# Editing a nanobody against GFA

A lone tryptophan, set on a strand near an arginine, marked the site modelled here on GFA, the glutathione-dependent formaldehyde-activating protein from Devosiaceae. Every structure and binding effect described below was computed, and none was measured.

Target sequence: MRQTHHGSCHCGAVSFEADVDLSAESRRCNCTYCAKTRYWKSFVGVDDIRLLAGAESLADYRAPDSLWPPDHIHHHFCKTCGVQLYSRGFLEQMGGWFYALNIAVLDGVSPQDFAKVPITYENGVQDKQMEPPEVTSYL

Starting nanobody sequence: QVQLVESGGGLVQAGGSLRLSCAASGFTISTVWMYWYRQAPGKEREWVAAISSSGDKTEYADSVKGRFTISRDNAKNTVYLQMNSLKPEDTAVYYCYVMYYGGYWGQGTQVTVSA

The two are predicted to dock like this:
């Protein structure tokens, strides 16, 4: 069921609201950015994330070696504590503009409810059309 | 390049009204939330209002609820803040903000509310 959740970085400088269905598919990807950040993604629409506080603490990172179109993905994280919050991107196969939300930063979600979230593992290293990677235990 | 330009500030008596505008260029506002913030002298910048890409959702800080109305005109690439029943506590520089690829602020417009 789609619900509004509060999200925040670790130090509290950045907070936001997100509209997300935690029973819907989430994703973990083996590309180096997602693996290094432990990024647990749910895809949402352009209106589904709204910033509440900490605009001056929110930073933007675009991976310089991206093989995707120029506006594919921009990662937003807290400058102070480094926590990855969400990413804004554009892909035609996603219907245009979208957000990827790091659902790990949602407040008030119990471990039991996190455990129910379905996870699809993406093979971003080989770009193999949603085929799962051979190894997922470290994701 | 992304640019935000605010206008419409000024001096007004308590109880009065002002309408602020934020003209955007270098991107289209049609796919993003747009925000108003303000900063009073000696204080941190605080969030005031937000509006969704189509305008169907609006959010307000408790201190301005019922008095301020945020709106947008996507054809003009412009966001507005209608400020009614102004109080001296509303005196601040008002900023338009967007997180597009990065965070972008306008230069701000001064609003001064005299007692």
């Amino acid at each position: 069921m789609r619900q509004t959740h509060h999200g925040s970085c670790h130090c509290g400088a950045v907070s936001f609201e997100a509209d997300v269905d935690l029973s819907a598919e989430s994703r973990r990807c083996n590309c180096t950015y997602c693996a290094k950040t432990r990024y647990w993604k749910s895809f949402v629409g352009v209106d589904d994330i709204r910033l509440l506080a900490g605009a001056e603490s929110l930073a933007d990172y675009r991976a310089p070696d991206s093989l995707w179109p120029p506006d594919h993905i921009h990662h937003h994280f807290c400058k102070t504590c480094g926590v990855q919050l969400y990413s804004r991107g554009f892909l035609e196969q996603m219907g245009g503009w979208f957000y990827a939300l790091n659902i790990a930063v949602l407040d008030g979600v119990s471990p039991q409810d996190f455990a129910k979230v379905p996870i699809t593992y993406e093979n971003g290293v080989q770009d193999k059309q949603m085929e799962p990677p051979e190894v997922t235990s470290y994701l | 390049q992304v640019q935000l330009v605010e206008s419409g500030g000024g001096l007004v008596q308590a109880g009065g009204s002002l309408r602020l505008s934020c003209a955007a260029s270098g991107f289209t506002i049609s796919t993003v939330w747009m925000y108003w913030y303000r900063q009073a002298p000696g204080k941190e910048r605080e969030w005031v209002a937000a509006i969704s890409s189509s305008g169907d959702k609006t959010e307000y800080a408790d201190s301005v609820k019922g008095r301020f109305t945020i709106s947008r005109d996507n054809a003009k690439n412009t966001v507005y803040l209608q400020m009614n029943s102004l109080k001296p506590e509303d005196t601040a520089v008002y900023y338009c903000y967007v997180m597009y690829y990065g965070g972008y602020w306008g230069q701000g417009t001064q609003v001064t509310v005299s007692a």

Numbering ran sequentially along each chain, without an antibody scheme. Of the binder's three variable loops, CDR1 lay against target D47, R50, R88 and W97, CDR2 met D19 and D47, and CDR3 stretched from L51 to D71, H74 and H76. The binder's framework reached a target helix at A55 and E56. Each mutant was made from and compared with the working design, meaning the best so far.

Mutant 1. The predicted effect of Y to A at position 97 on binding was strongly negative. This CDR3 tyrosine had rested against target L51 and A55, and with alanine the complex could not be modelled reliably. A methyl group probably left bare the nonpolar patch that the ring had covered. The tyrosine stayed.

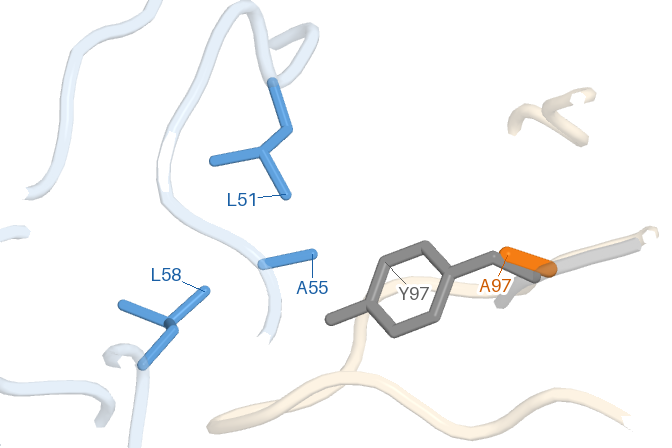
Y to A at position 97, laid onto the earlier pose, with the old side chain gray, the new one orange and target L51, A55 and L58 blue. Dashes in these pictures mark polar contacts in a single prediction; the discussion ignores those that don't recur across predictions.

Mutant 2. Against the working design, T to D at position 31 was predicted to lose heavily on binding. In CDR1, T31 had made backbone and side-chain hydrogen bonds to target R88 while touching target W97. Aspartate might seem a natural partner for arginine, but no dependable pose emerged. A charge may have been costly so close to the tryptophan ring.

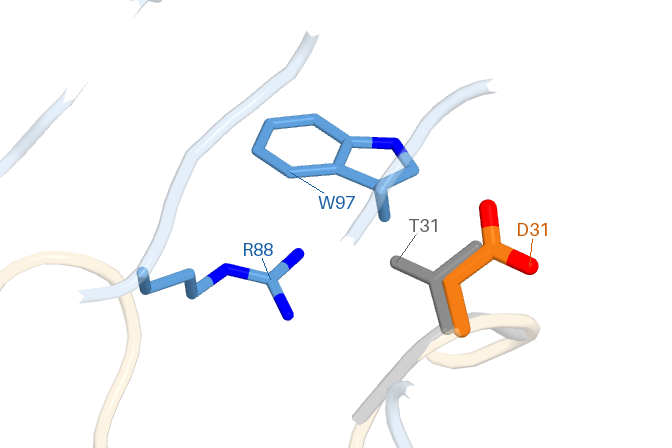
T to D at position 31, laid onto the earlier pose beside target R88 and W97.

Mutant 3. Upon Y to A at position 101, the complex was predicted to form about as readily. The CDR3 tyrosine had touched target D71, H74 and W97, with a backbone hydrogen bond to H76. Alanine kept the H74 contact and moved its backbone bond there, while binder Y100 lost contact with target W97. The ring apparently added little, and the working design was unchanged.

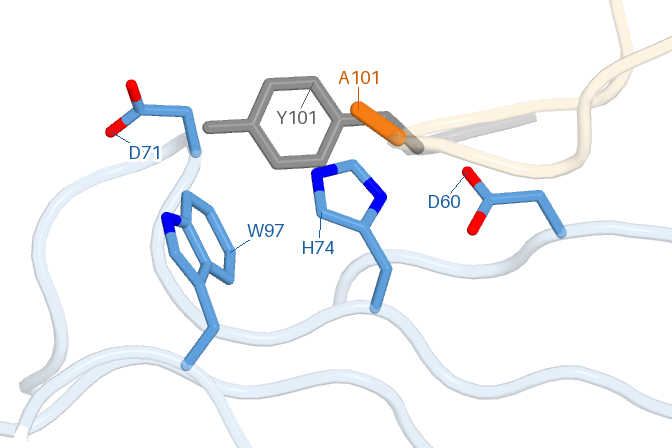
Y to A at position 101, with target D60, D71, H74 and W97.

Mutant 4. Following Y to F at position 100, the complex showed severely impaired predicted binding. This CDR3 tyrosine had lain against target R88 and W97, and the mutant could not be placed with confidence. Phenylalanine lacks only the hydroxyl, which had no modelled hydrogen bond to the target, so the contacts did not explain the loss.

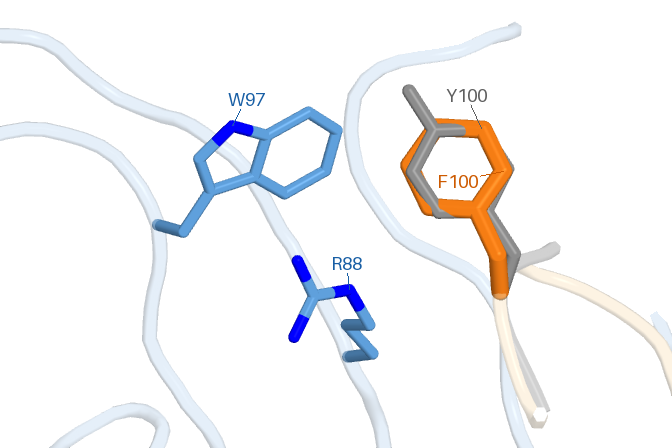
Y to F at position 100, with target R88 and W97.

Mutant 5. For T to M at position 31, the computed verdict was a large loss. Threonine's hydrogen bonds to target R88 and contact with W97 gave way to an uncertain pose. Methionine is longer and has no hydroxyl. Together with the aspartate result, this suggested that neither charge nor nonpolar bulk could replace a small, neutral hydrogen-bonding group.

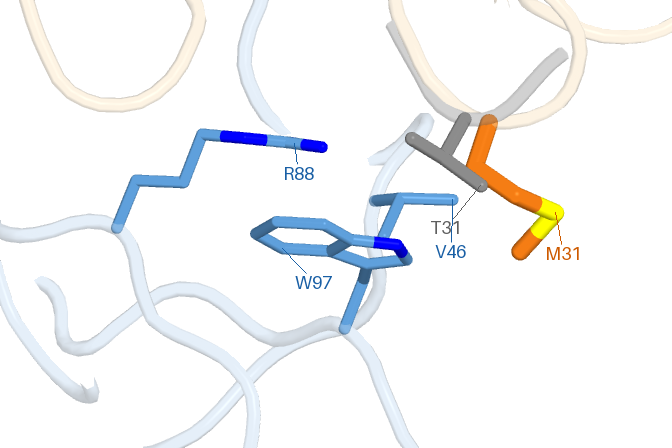
T to M at position 31, with target V46, R88 and W97.

Mutant 6. The effect of G to T at position 102 on modelled binding was negative. The CDR3 glycine had only grazed target D60, and threonine yielded no reliable arrangement. So faint a contact explained little, although the loop may have needed glycine's flexibility or small size. The starting sequence remained the working design.

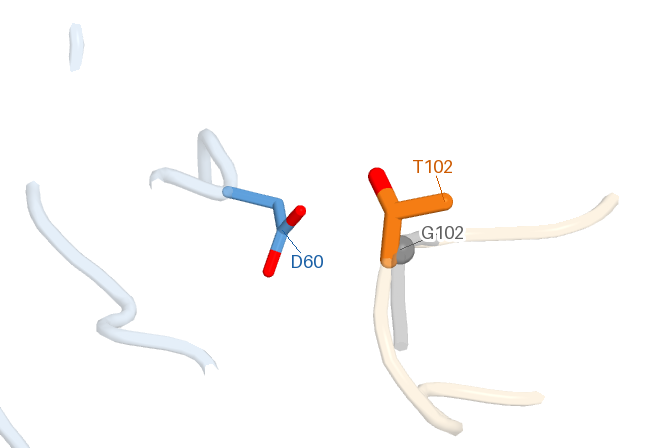
G to T at position 102, with target D60.

Mutant 7. Against the working design, V to Y at position 32 won on predicted binding. The CDR1 valine had hardly reached target R88, whereas tyrosine settled against it, plausibly because an aromatic ring suits arginine's flat charged group. Binder M99 also gained contact with target L51. Binder Y100 left target R88 and W97, and binder Y101 also left that tryptophan. The edit was carried forward.

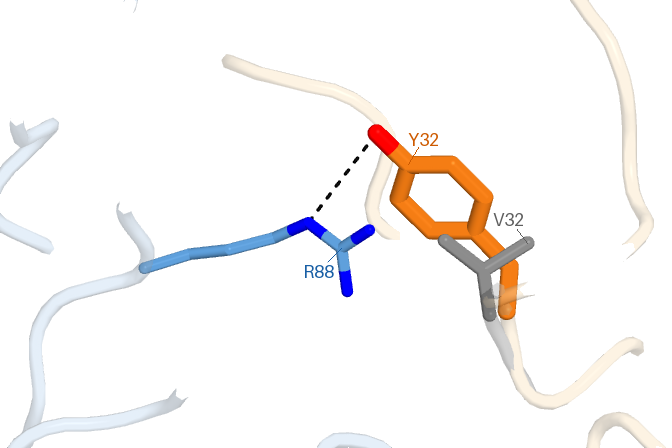
V to Y at position 32, with target R88.

Mutant 8. Upon M to F at position 99, the complex was expected to form more readily. In the working design, this CDR3 methionine had touched target L51, L58 and Y86. Phenylalanine kept L58 and exchanged the others for A59, D60 and H76, while binder Y101 also gained contact with target D60. A rigid ring probably fitted this surface better than a flexible chain, and F99 was kept.

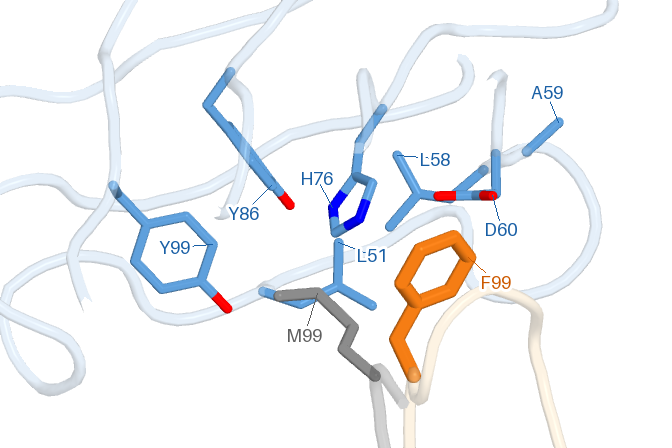
M to F at binder position 99, with target L51, L58, A59, D60, H76, Y86 and Y99.

Mutant 9. Following T to I at position 31, K to R at position 57 and Y to W at position 100, predicted binding was greatly impaired. I31 lost the side-chain hydrogen bond to target R88. In CDR2, R57 preserved lysine's salt bridge with target D19 but approached the positive R50. Position 100 had no stable target contact before or after, and binder Y101 lost target D60. This mutant alone could not assign blame, and it was discarded.

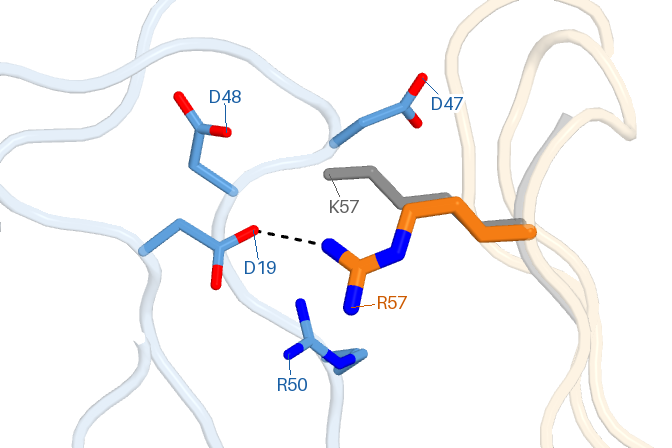
K to R at position 57, with target D19, D47, D48 and R50.

Mutant 10. For K to R at position 57 alone, the computed verdict was neutral. Arginine retained the salt bridge with target D19 and added a hydrogen bond to the D47 backbone, while binder E59 no longer sat near the like-charged target E17. Repulsion from target R50 may have offset these benefits. The working design kept lysine.

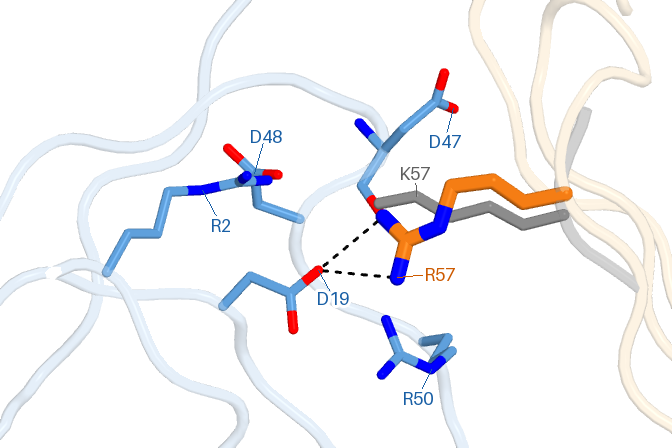
K to R at position 57, with target R2, D19, D47, D48 and R50.

Mutant 11. The predicted effect of T to I at position 31 alone was strongly negative. Isoleucine preserved the backbone bond to target R88 and the contact with W97, but the side-chain bond disappeared, as did binder Y101's contact with target D60. Since isoleucine branches as threonine does, the missing hydroxyl was the likeliest cause. This edit could by itself account for the loss in mutant 9.

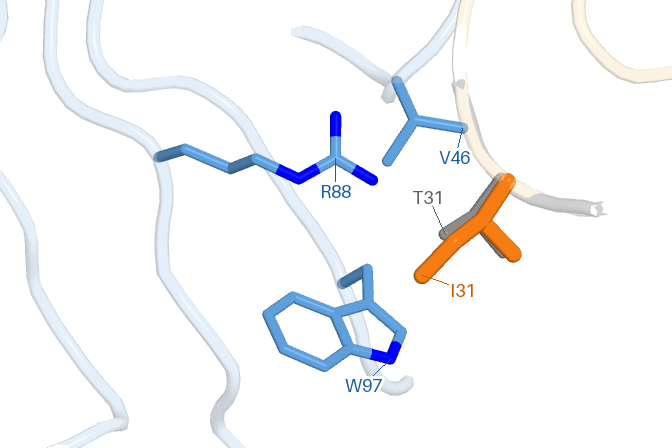
T to I at position 31, with target V46, R88 and W97.

Mutant 12. Against the working design, W to M at position 33 lost by a wide margin on predicted binding. The CDR1 tryptophan had pressed against target D47 and R50 and hydrogen-bonded to the backbone of D47 and I49. The mutant gave no trustworthy pose, presumably because methionine offers neither a broad ring nor a side-chain hydrogen-bond donor. W33 stayed.

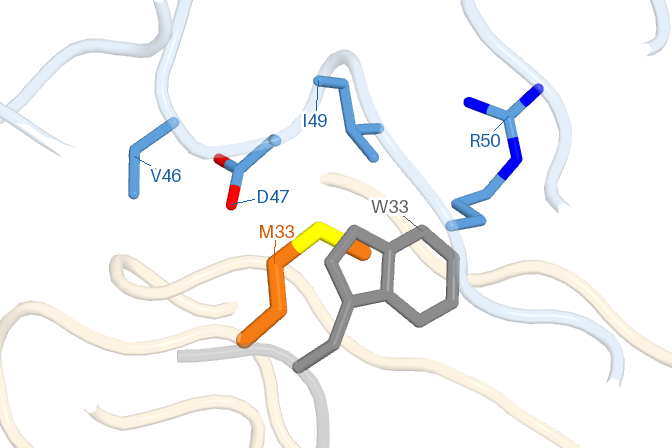
W to M at position 33, with target V46, D47, I49 and R50.

Mutant 13. Upon D to S at position 56, K to R at position 57 and Y to R at position 101, the complex was predicted to form more readily. In CDR2, S56 made no lasting contact but removed a negative charge beside target D47. R57 still paired with target D19, though near R50. Where Y101 had touched target D60 and H74, R101 lay against D71 and H74, forming a salt bridge with D71 and a hydrogen bond to its backbone. Elsewhere, binder Y35 gained contact with target R50, binder W105 hydrogen-bonded to target E56, and binder E59 was no longer near target E17. Better charge matching seemed a reasonable explanation for the group, and all three edits were carried forward.

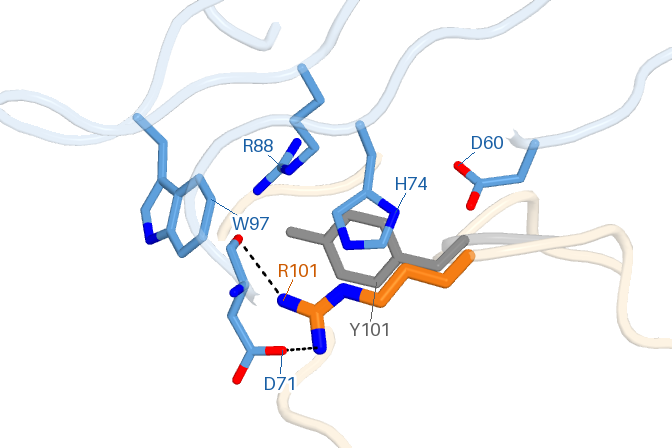
Y to R at position 101, with target D60, D71, H74, R88 and W97.

Mutant 14. Following T to I at position 31 in this new working design, the complex showed sharply impaired predicted binding. Isoleucine again kept the backbone bond to target R88 and the W97 contact while losing the side-chain bond. Binder Y32 also lost a hydrogen bond it had by then formed to target R88, and binder Y35 lost target R50. Threonine therefore seemed to help position its CDR1 neighbours, and it was retained.

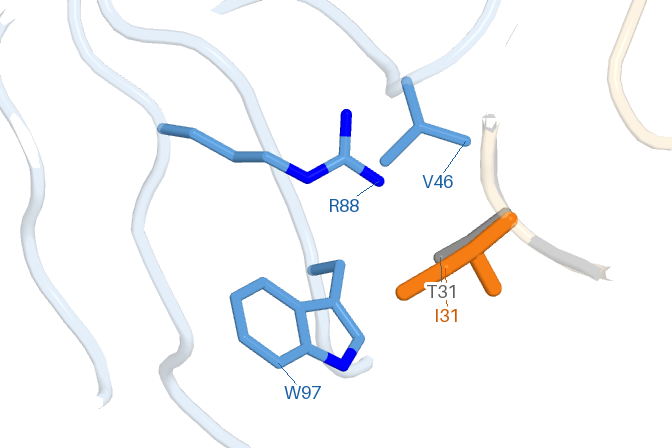
T to I at position 31, with target V46, R88 and W97.

Mutant 15. For Y to W at position 100, the computed verdict was neutral. Both rings merely brushed target H76, so the larger one apparently had little to add. Tolerance of tryptophan here did not explain the earlier loss with phenylalanine, which arose in a design where Y100 lay against target R88 and W97. Tyrosine stayed.

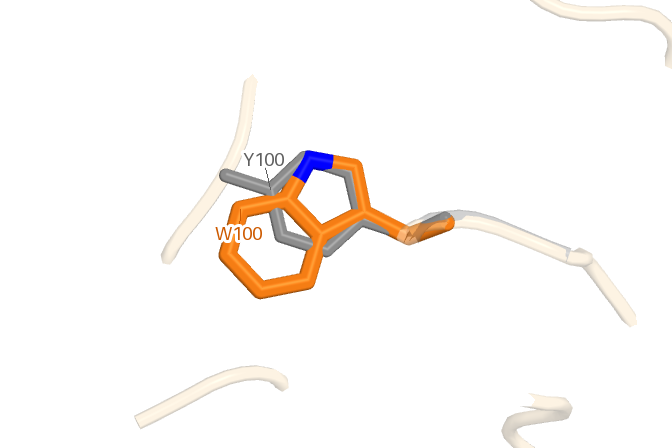
Y to W at position 100, with no target residue near enough to draw.

Mutant 16. The effect of R to Y at position 101 on predicted binding was negative. The restored tyrosine touched target D60 and H74 but gave up the salt bridge and hydrogen bond with D71. This reversal isolated a contribution from R101, which was kept. Because alanine had earlier matched tyrosine, the benefit probably came from arginine's charge and hydrogen bonding more than its bulk.

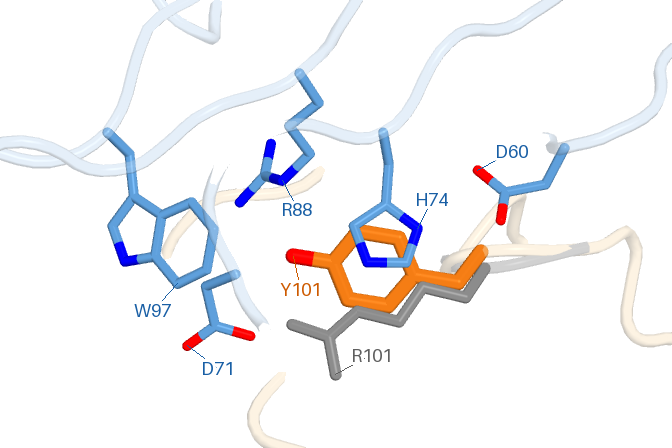
R to Y at position 101, with target D60, D71, H74, R88 and W97.

Mutant 17. Against the working design, Y to A at position 32 was predicted to lose badly on binding. Tyrosine had both leaned on target R88 and hydrogen-bonded to it, whereas alanine scarcely reached it. Binder Y100 returned to target R88 and W97, evidently without compensating, and binder W105 lost its hydrogen bond to target E56. Like valine, alanine seemed too short for this position.

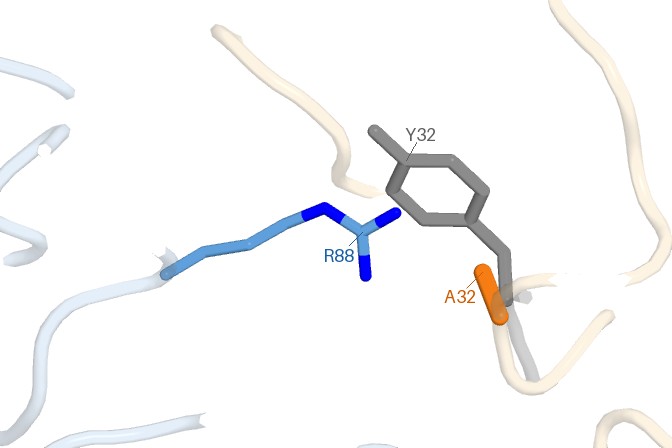
Y to A at position 32, with target R88.

The best design overall was mutant 13, with a confidently modelled interface and far better predicted binding than the start. It carried V to Y at position 32, D to S at position 56, K to R at position 57, M to F at position 99 and Y to R at position 101.

Final sequence: QVQLVESGGGLVQAGGSLRLSCAASGFTISTYWMYWYRQAPGKEREWVAAISSSGSRTEYADSVKGRFTISRDNAKNTVYLQMNSLKPEDTAVYYCYVFYRGGYWGQGTQVTVSA

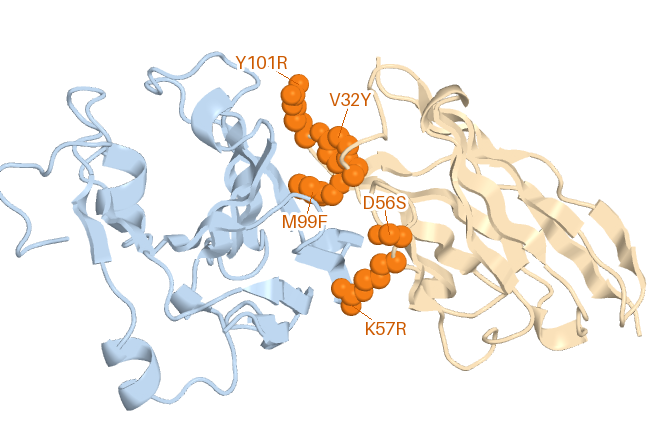
The whole final complex, with the target pale blue, the binder pale orange and side chains that differ from the start as orange spheres.

The predictions favored a binder that engaged target R88 with a small hydroxyl-bearing threonine at position 31 and a tyrosine at position 32. They also favored aromatic rings across the site: tryptophan at 33 against target D47 and R50, tyrosine at 97 over target L51 and A55, and phenylalanine at 99 beside target L58 and H76. At 101 they preferred arginine, paired with target D71. Either lysine or arginine served at 57 opposite target D19, while removing the acid at 56 was chemically sensible but never tested alone.

The predictions argued against replacing binder T31 with an acidic or nonpolar side chain, stripping the rings from positions 32, 33 or 97, and, at least in the starting design, placing phenylalanine at 100 or threonine at 102. Above all, they favored keeping the CDR1 hydrogen bonds intact while adding close aromatic contact and complementary charge around them.